# Reading the interface of a rubrerythrin-domain minibinder

The target was a rubrerythrin diiron-binding domain-containing protein from Bacilli.

Target sequence: MFNEQLKQAILDEYRDFYFYKSMLKLTDDPYWQSFIRHAMEDEKSHYEMFQQLHYMLTGEFVQNPPKPKPPTNLKQAAKESLEKELEATDFYKEMLLTVPLPEAYNPFFIAMHDEMEHAIRFSTMYNAL

Starting binder sequence: MTRRERGLRRAAELYAEFKRVADQLNEHYAKYPAGQWTPAEKAEAKRLLDKSVSLAKQAIEIYLNE

Predicted starting complex, target first:
């Protein structure tokens, strides 16, 4: 159960990275770019931590999923990003309650708190646009 | 102080408390290794996690409307 949830987290982080990478193309404003880039870089870090954890637990890395459909509208992408970050937050909260050993704590602690910070930034972005 | 200023001050206070709860989570998990919790230790972790998420969501609601 935890290993299956960890696999899903890896797939989600991979897709979110490429979603944000595409989202960067929707704006030339360096202020909004900094929000999107910060989230994108954090998703890459989360993906790497989760893959290392998965390898430690199972001896295997998870195969990457197809890249997501790129967003086409900045304001709608900000709303979608906010919603995904809140869903990820709730998912990682539940995983933290079921971590099977101490080494699993830090990846999900970092990810949950980063997702909440991303959600805050995307909420201000959505409101401003 | 305006309504907007009160809202942003409240959101900042919620965010500050969110960070304090994050420290408490780190202390809890450092003291009690995950995977071997008693029911009381798990209940406390759940309380801290639920509180952290609740504080952040309240701050997000303010930011979404300000």
């Amino acid at each position: 159960m935890f290993n299956e949830q960890l696999k899903q987290a890896i797939l989600d982080e991979y897709r979110d990275f490429y979603f944000y990478k595409s989202m960067l193309k929707l704006t030339d404003d360096p202020y909004w770019q900094s929000f999107i880039r910060h989230a994108m870089e954090d998703e890459k870090s989360h993906y790497e931590m989760f893959q290392q954890l998965h390898y430690m637990l199972t001896g295997e890395f998870v195969q990457n999923p197809p890249k997501p459909k790129p967003p086409t509208n900045l304001k709608q992408a900000a709303k979608e990003s906010l919603e995904k970050e809140l869903e990820a937050t709730d998912f990682y909260k539940e995983m933290l309650l079921t971590v099977p050993l101490p080494e699993a704590y830090n990846p999900f602690f970092i990810a949950m708190h980063d997702e909440m910070e991303h959600a805050i930034r995307f909420s201000t972005m959505y409101n401003a646009l | 102080m305006t309504r907007r200023e009160r809202g942003l001050r409240r959101a900042a206070e919620l965010y500050a408390e969110f960070k304090r709860v994050a420290d408490q989570l780190n202390e809890h998990y450092a003291k009690y290794p995950a995977g071997q919790w008693t029911p009381a230790e798990k209940a406390e972790a759940k309380r801290l996690l639920d509180k952290s998420v609740s504080l952040a969501k309240q701050a997000i609601e303010i930011y979404l409307n300000e």

All structures and binding outcomes described here were predicted by computation, and none was measured.

## The first helix and its neighbours

Round 1 made the replacement Y15K in the binder's first helix, where the tyrosine hydrogen-bonded to target E117 and lay against target I120. Relative to the starting design, which served as the initial baseline, Y15K greatly weakened the predicted association. The variant could not be placed reliably on the target, so its contacts were unknown. Lysine can pair with glutamate but lacks a broad ring, and this baseline may have depended on the tyrosine's hold near target I120.

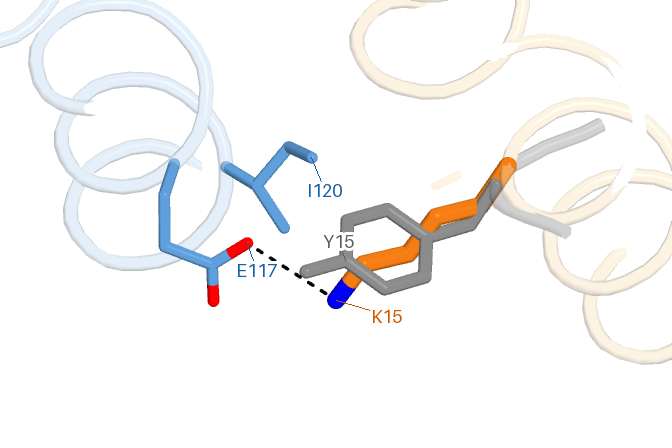
Y15K beside target E117 and I120, with the old side chain in gray, the new one in orange and target residues in blue. Each close-up shows one of several predicted models, with close polar atoms joined by dashes; the text counts only contacts that most of the models share.

Round 2 tried K42M in the second helix, where the lysine only grazed target L97. The variant was predicted to bind more loosely than the baseline. Methionine settled against L97, but elsewhere a backbone hydrogen bond between binder N26 and target Y105 disappeared. The local gain may have come at the cost of fit across the wider interface.

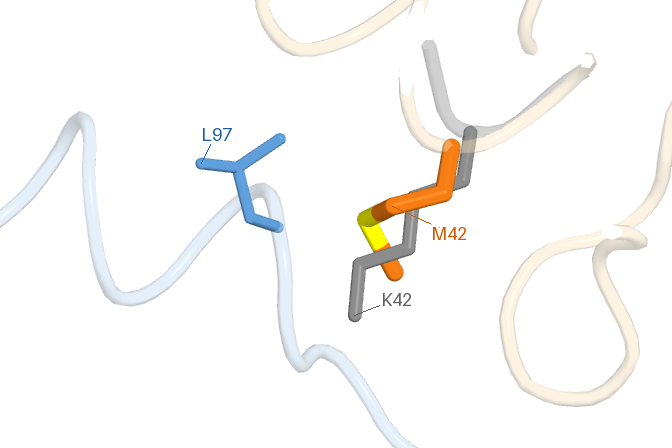
K42M beside target L97.

Round 3 combined N26D in the first helix with A34W in the connecting loop. The asparagine had hydrogen-bonded to target Y105 and touched F109, while the alanine rested on target V99. In silico, the pair looked like a severe downgrade, and no trustworthy arrangement of the complex emerged. Burying a charge beside aromatic rings or crowding the loop with tryptophan could each have been costly, but their effects could not be separated.

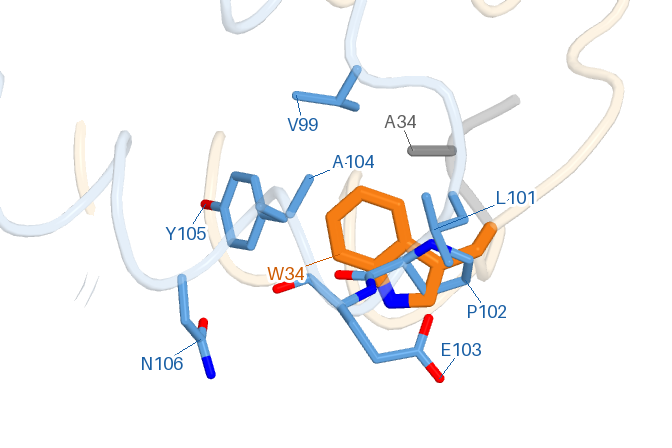
A34W laid onto the baseline's pose, with target V99, L101, P102, E103, A104, Y105 and N106.

Round 4 introduced L25I in the first helix, where the leucine touched target F109 and shared a backbone hydrogen bond with target Y105. Following L25I, the modelled complex was more stable, and this design became the baseline. Isoleucine lay against both aromatic rings without that bond, and binder S52 gained a hydrogen bond to target H113. Branching closer to the backbone probably suited this surface, showing how shape can matter even when size stays the same.

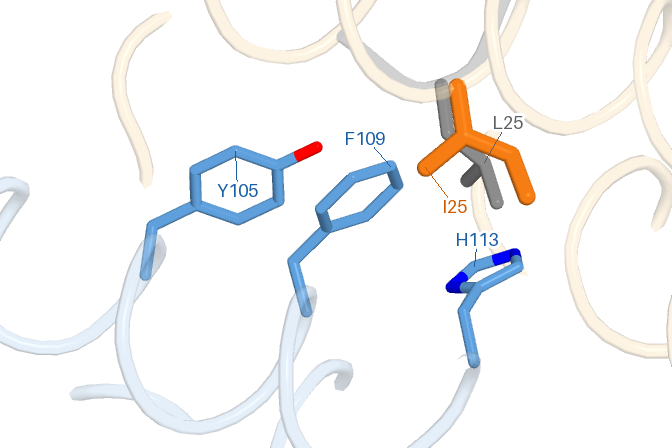
L25I with target Y105, F109 and H113.

## The surface around target M116 and I120, and the binder's loop

Round 5 tested A59I in the second helix, at an alanine with no lasting target contact. Grafting A59I onto the baseline improved its predicted grip, and it was carried forward with L25I. The isoleucine reached target I120, plausibly covering hydrophobic surface that a methyl group was too short to shield from water.

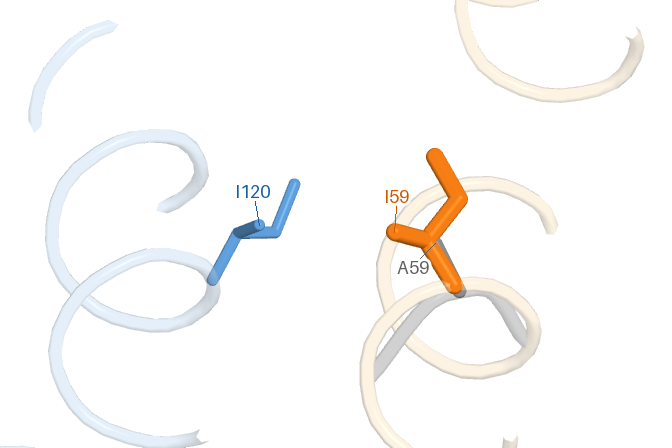
A59I beside target I120.

Round 6 paired F18N in the first helix with A56W in the second. The phenylalanine had covered target H113 and M116, and the alanine also touched M116. Relative to the baseline, the pair weakened the computed association.

Binder N18 made no stable contact, while W56 spread over target H113, M116, E117 and I120. Binder V53 and K57 gained contacts, but the salt bridge from binder K19 to target E117 was lost, as was the bond from binder S52 to target H113. The tryptophan may have displaced its neighbours, although removing the phenylalanine could equally have been responsible.

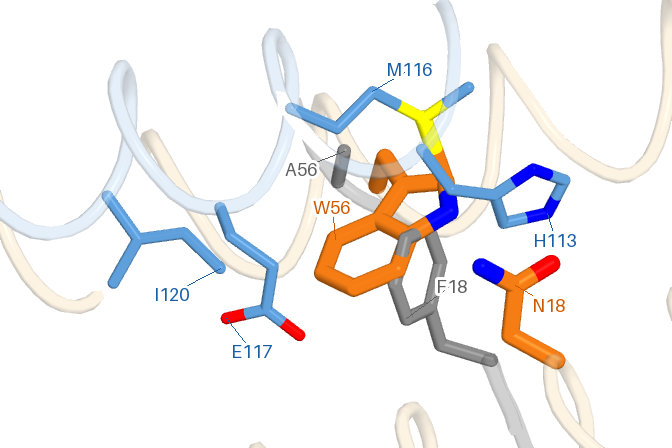
A56W and F18N with target H113, M116, E117 and I120.

Round 7 made T38V at a loop threonine that had no persistent contact with the target. The variant was predicted to bind much like the baseline and was not kept. Valine found no partner either, which probably explained why the change in polarity mattered little.

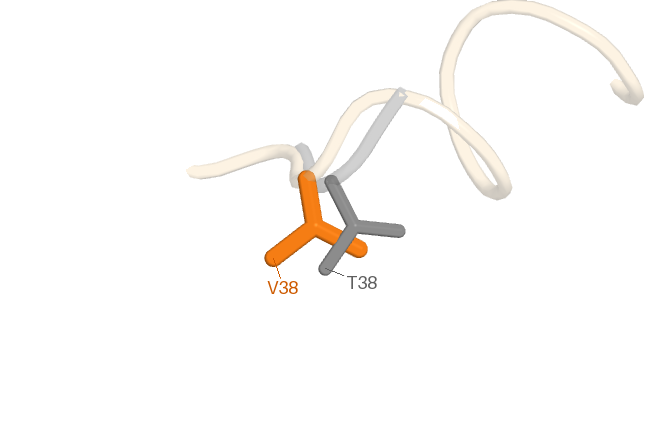
T38V, with no target residue near enough to be drawn.

Round 8 applied Y15K to the baseline that now carried L25I and A59I. Here the tyrosine hydrogen-bonded to target E117 and leaned on both E117 and I120. Checked computationally, the replacement looked like a wash, and the baseline stood.

Lysine held no steady contact, and binder K19 lost its salt bridge to target E117. The contrast with round 1 suggested that the two isoleucines supplied enough support to make the tyrosine dispensable. The cost of a replacement can depend heavily on the rest of the binder.

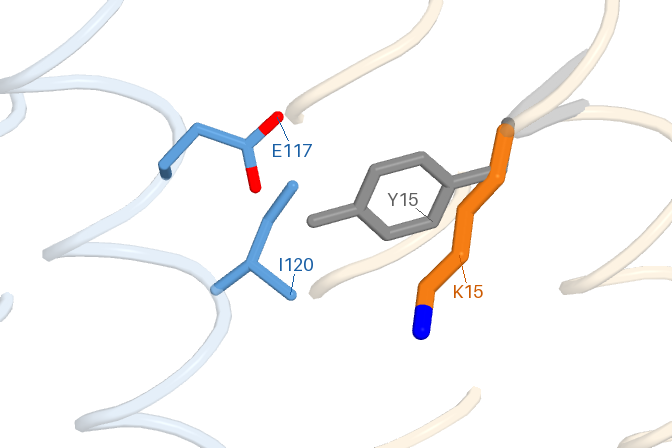
Y15K with target E117 and I120.

## Along the second helix to the binder's tail

Round 9 tried V53T in the second helix, where the valine brushed target T89, D90, K93, M112 and M116. Following V53T, the predicted complex was about equally stable, so valine stayed. Threonine sat against target M116, and binder K57 gained contact with target L86 and a salt bridge to D90. These additions brought no evident benefit, and the similar shapes of the two side chains may have made them interchangeable.

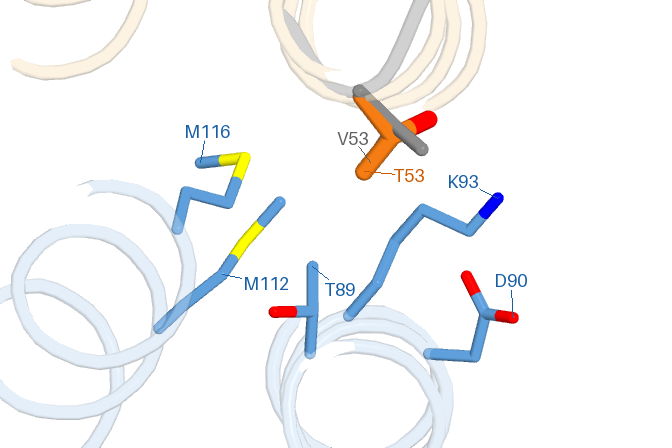
V53T among target T89, D90, K93, M112 and M116.

Round 10 made Y63L near the end of the second helix. The tyrosine lay across target I120 and T124 and had a backbone hydrogen bond with target N127. Putting Y63L into the baseline left its modelled grip essentially unchanged, and it was not adopted. Only the backbone bond survived, suggesting that the ring's contacts contributed little.

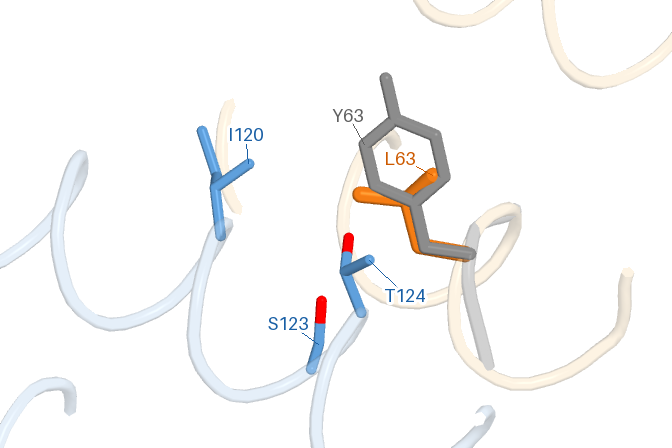
Y63L with target I120, S123 and T124.

Round 11 combined L49Y and S52I in the second helix. The leucine had nestled among target K93, L96, L97 and M112, and the serine hydrogen-bonded to target H113. Compared with the baseline, the pair sharply weakened the predicted association.

Binder Y49 missed target M112, and binder I52 exchanged the hydrogen bond for contact with target M116. Despite gains elsewhere, binder I25 lost its contact with target Y105, and binder N26 lost its hold on target Y105 and F109. The added bulk may have lifted the first helix away, though neither replacement could be blamed alone.

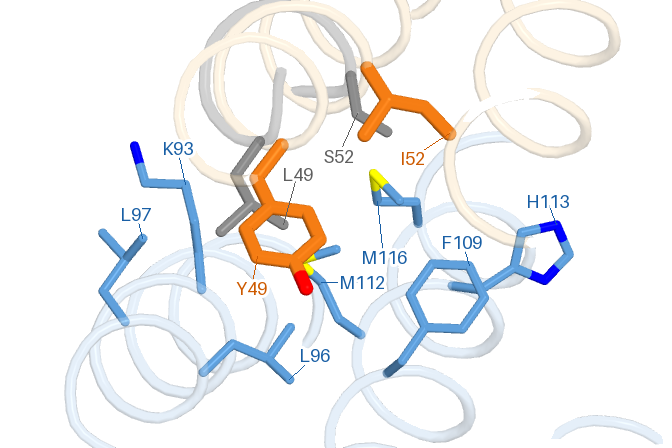
L49Y and S52I with target K93, L96, L97, F109, M112, H113 and M116.

Round 12 reversed the side-chain charge at the binder's C-terminus with E66K. The glutamate had only skimmed target N127. This binder was expected to hold the target about as tightly as the baseline, which was retained. Lysine made fuller contact with N127, but a touch from a presumably mobile chain end was probably worth little.

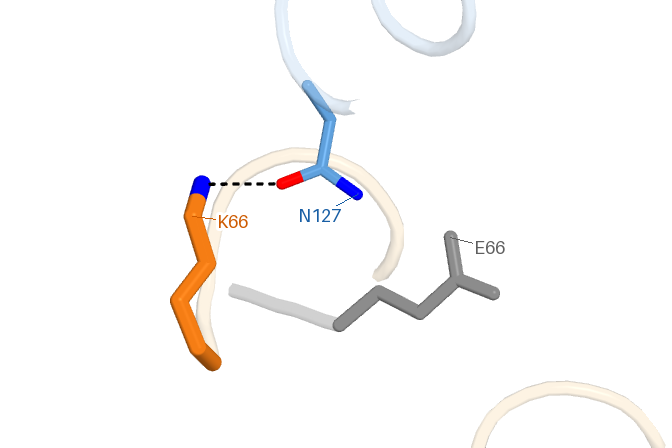
E66K beside target N127, with the old binder laid onto the new pose.

## The two ends of the interface, near target L97 and N127

Round 13 joined W37M in the loop with E66L at the tail. The tryptophan had rested on target L97, while the glutamate lightly touched target N127. In silico, the pair looked like an upgrade, and both replacements entered the baseline.

Binder M37 had no regular target contact and L66 still only grazed N127, but binder K42 gained a hydrogen bond to the backbone of target L97. Removing the large ring may have made room for that bond. The new side chains' own contacts did not explain the gain, and neither replacement was tested alone.

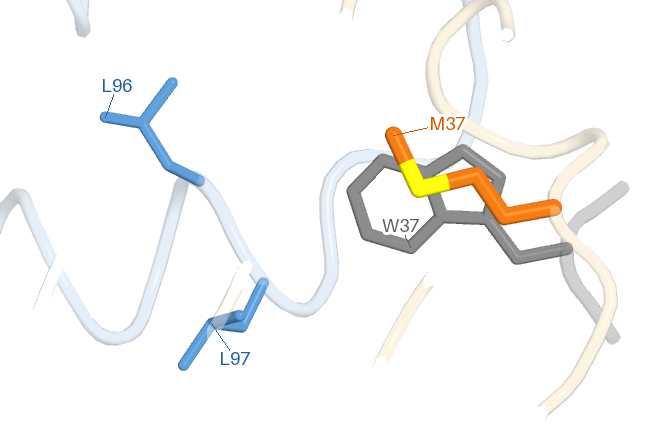
W37M near target L96 and L97.

Round 14 paired L49V with Y63D in the second helix. The leucine touched target K93, L96, L97 and M112, and the tyrosine met target I120, S123 and T124 alongside its backbone bond with N127. After both replacements, the computed complex was about as stable as before, and neither was kept.

Valine preserved all of leucine's partners, while aspartate kept the backbone bond and hydrogen-bonded to target S123 and T124. Binder V53 and K57 gained contacts as K19, Y29 and A34 lost some, so the changes may have roughly cancelled.

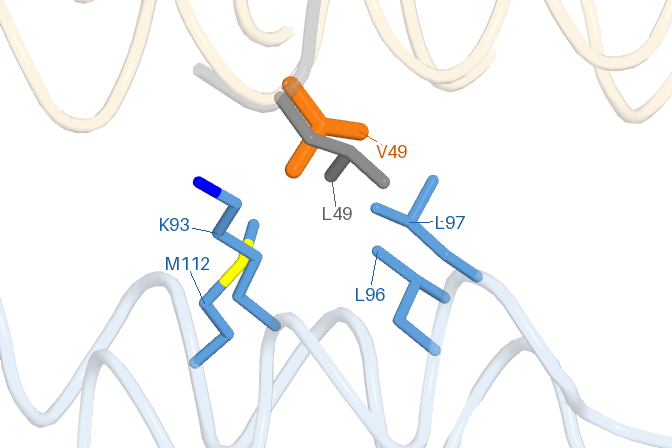
L49V among target K93, L96, L97 and M112.

Round 15 made G35Y in the loop, where the glycine's backbone hydrogen-bonded to that of target V99. Adding G35Y left the predicted grip about the same, and the baseline stood. Tyrosine lay along target P100, L101 and P102, but the backbone bond was gone and binder I25 lost contact with target Y105. The loop seemed to have traded one attachment for another.

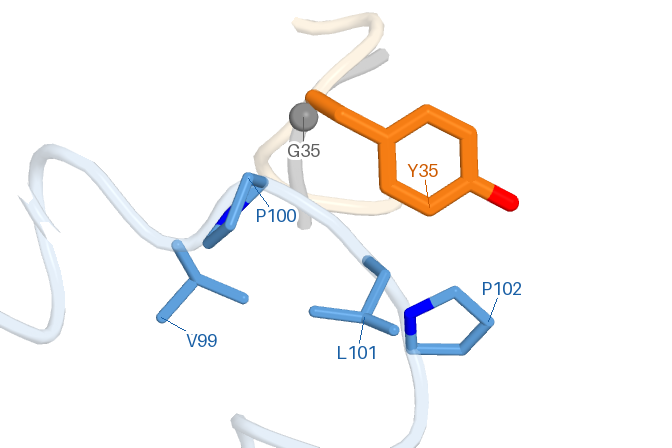
G35Y beside target V99, P100, L101 and P102.

Round 16 tested Y63M, again replacing the ring that touched target I120, S123 and T124. Relative to the baseline, Y63M did not appreciably alter the modelled association and was set aside. Methionine retained target S123, T124 and the backbone bond with N127, while binder K42 lost its bond to target L97. As with leucine and aspartate, the position appeared not to need an aromatic ring.

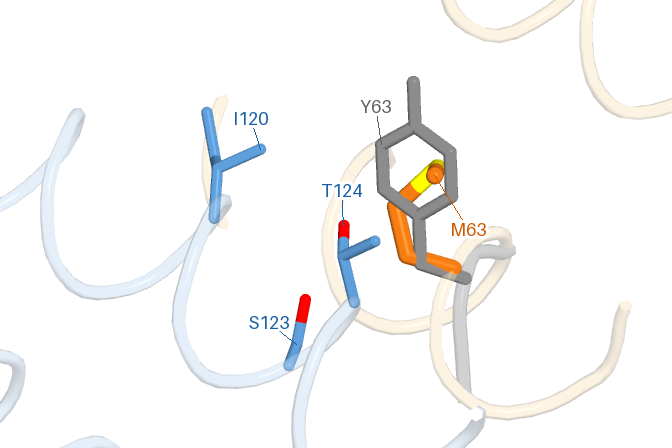
Y63M with target I120, S123 and T124.

Round 17 combined Y29M in the first helix with K42L in the second. The tyrosine had touched target Y105 and hydrogen-bonded to the backbone of target L96, and the lysine bonded to the backbone of target L97. The variant was predicted to bind far more loosely than the baseline.

Binder M29 still met target Y105 and binder L42 scarcely reached L97, but neither side chain could donate a hydrogen bond. Binder I25, N26 and A34 also lost contacts, despite gains at F18, S52 and K57. Losing the donors was a plausible cause, although K42M had already fared worse before the lysine's bond existed, so that bond could not be the whole story at position 42.

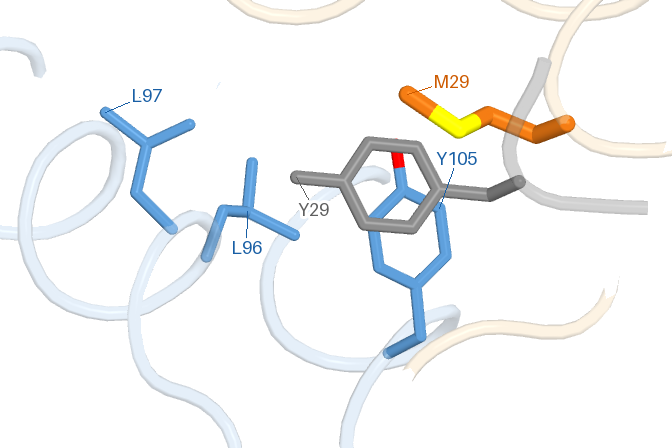
Y29M with target L96, L97 and Y105.

## The interface as a whole

The best design was the baseline from round 13. It carried L25I, W37M, A59I and E66L, and its predicted binding was far better than that of the start.

Its sequence: MTRRERGLRRAAELYAEFKRVADQINEHYAKYPAGQMTPAEKAEAKRLLDKSVSLAKQIIEIYLNL

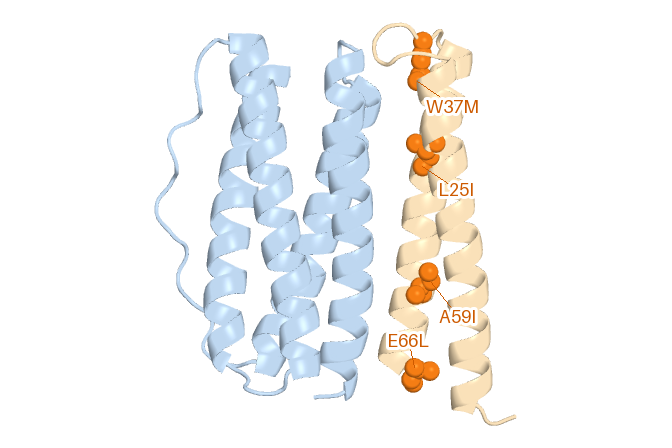
The whole final complex, with the target in pale blue, the binder in pale orange and side chains that differ from the start as orange spheres.

The predictions favored well-fitted hydrophobic side chains on both binder helices, most clearly isoleucine at 25 against target Y105 and F109, and at 59 against target I120. Binder F18 and the small A56 covered target M116, and an aliphatic residue at 49 sat among target L96, L97 and M112. Binder I60 and L64 also made hydrophobic contacts but were never varied.

Around these, the favored design kept polar partners: binder N26 for target Y105, S52 for target H113, and Y29 and K42 for the target backbone at L96 and L97. Much of that evidence came from paired replacements. Binder positions 35, 38, 53, 63 and 66 tolerated what was tried, whereas Y15 became expendable only in an improved background.

The predictions argued against hydrophobic replacements for binder K42, and against combinations that put large aromatic rings at 34, 49 or 56 while also altering an established contact. They favored filling space beside the target's hydrophobic residues while leaving the surrounding hydrogen bonds largely intact.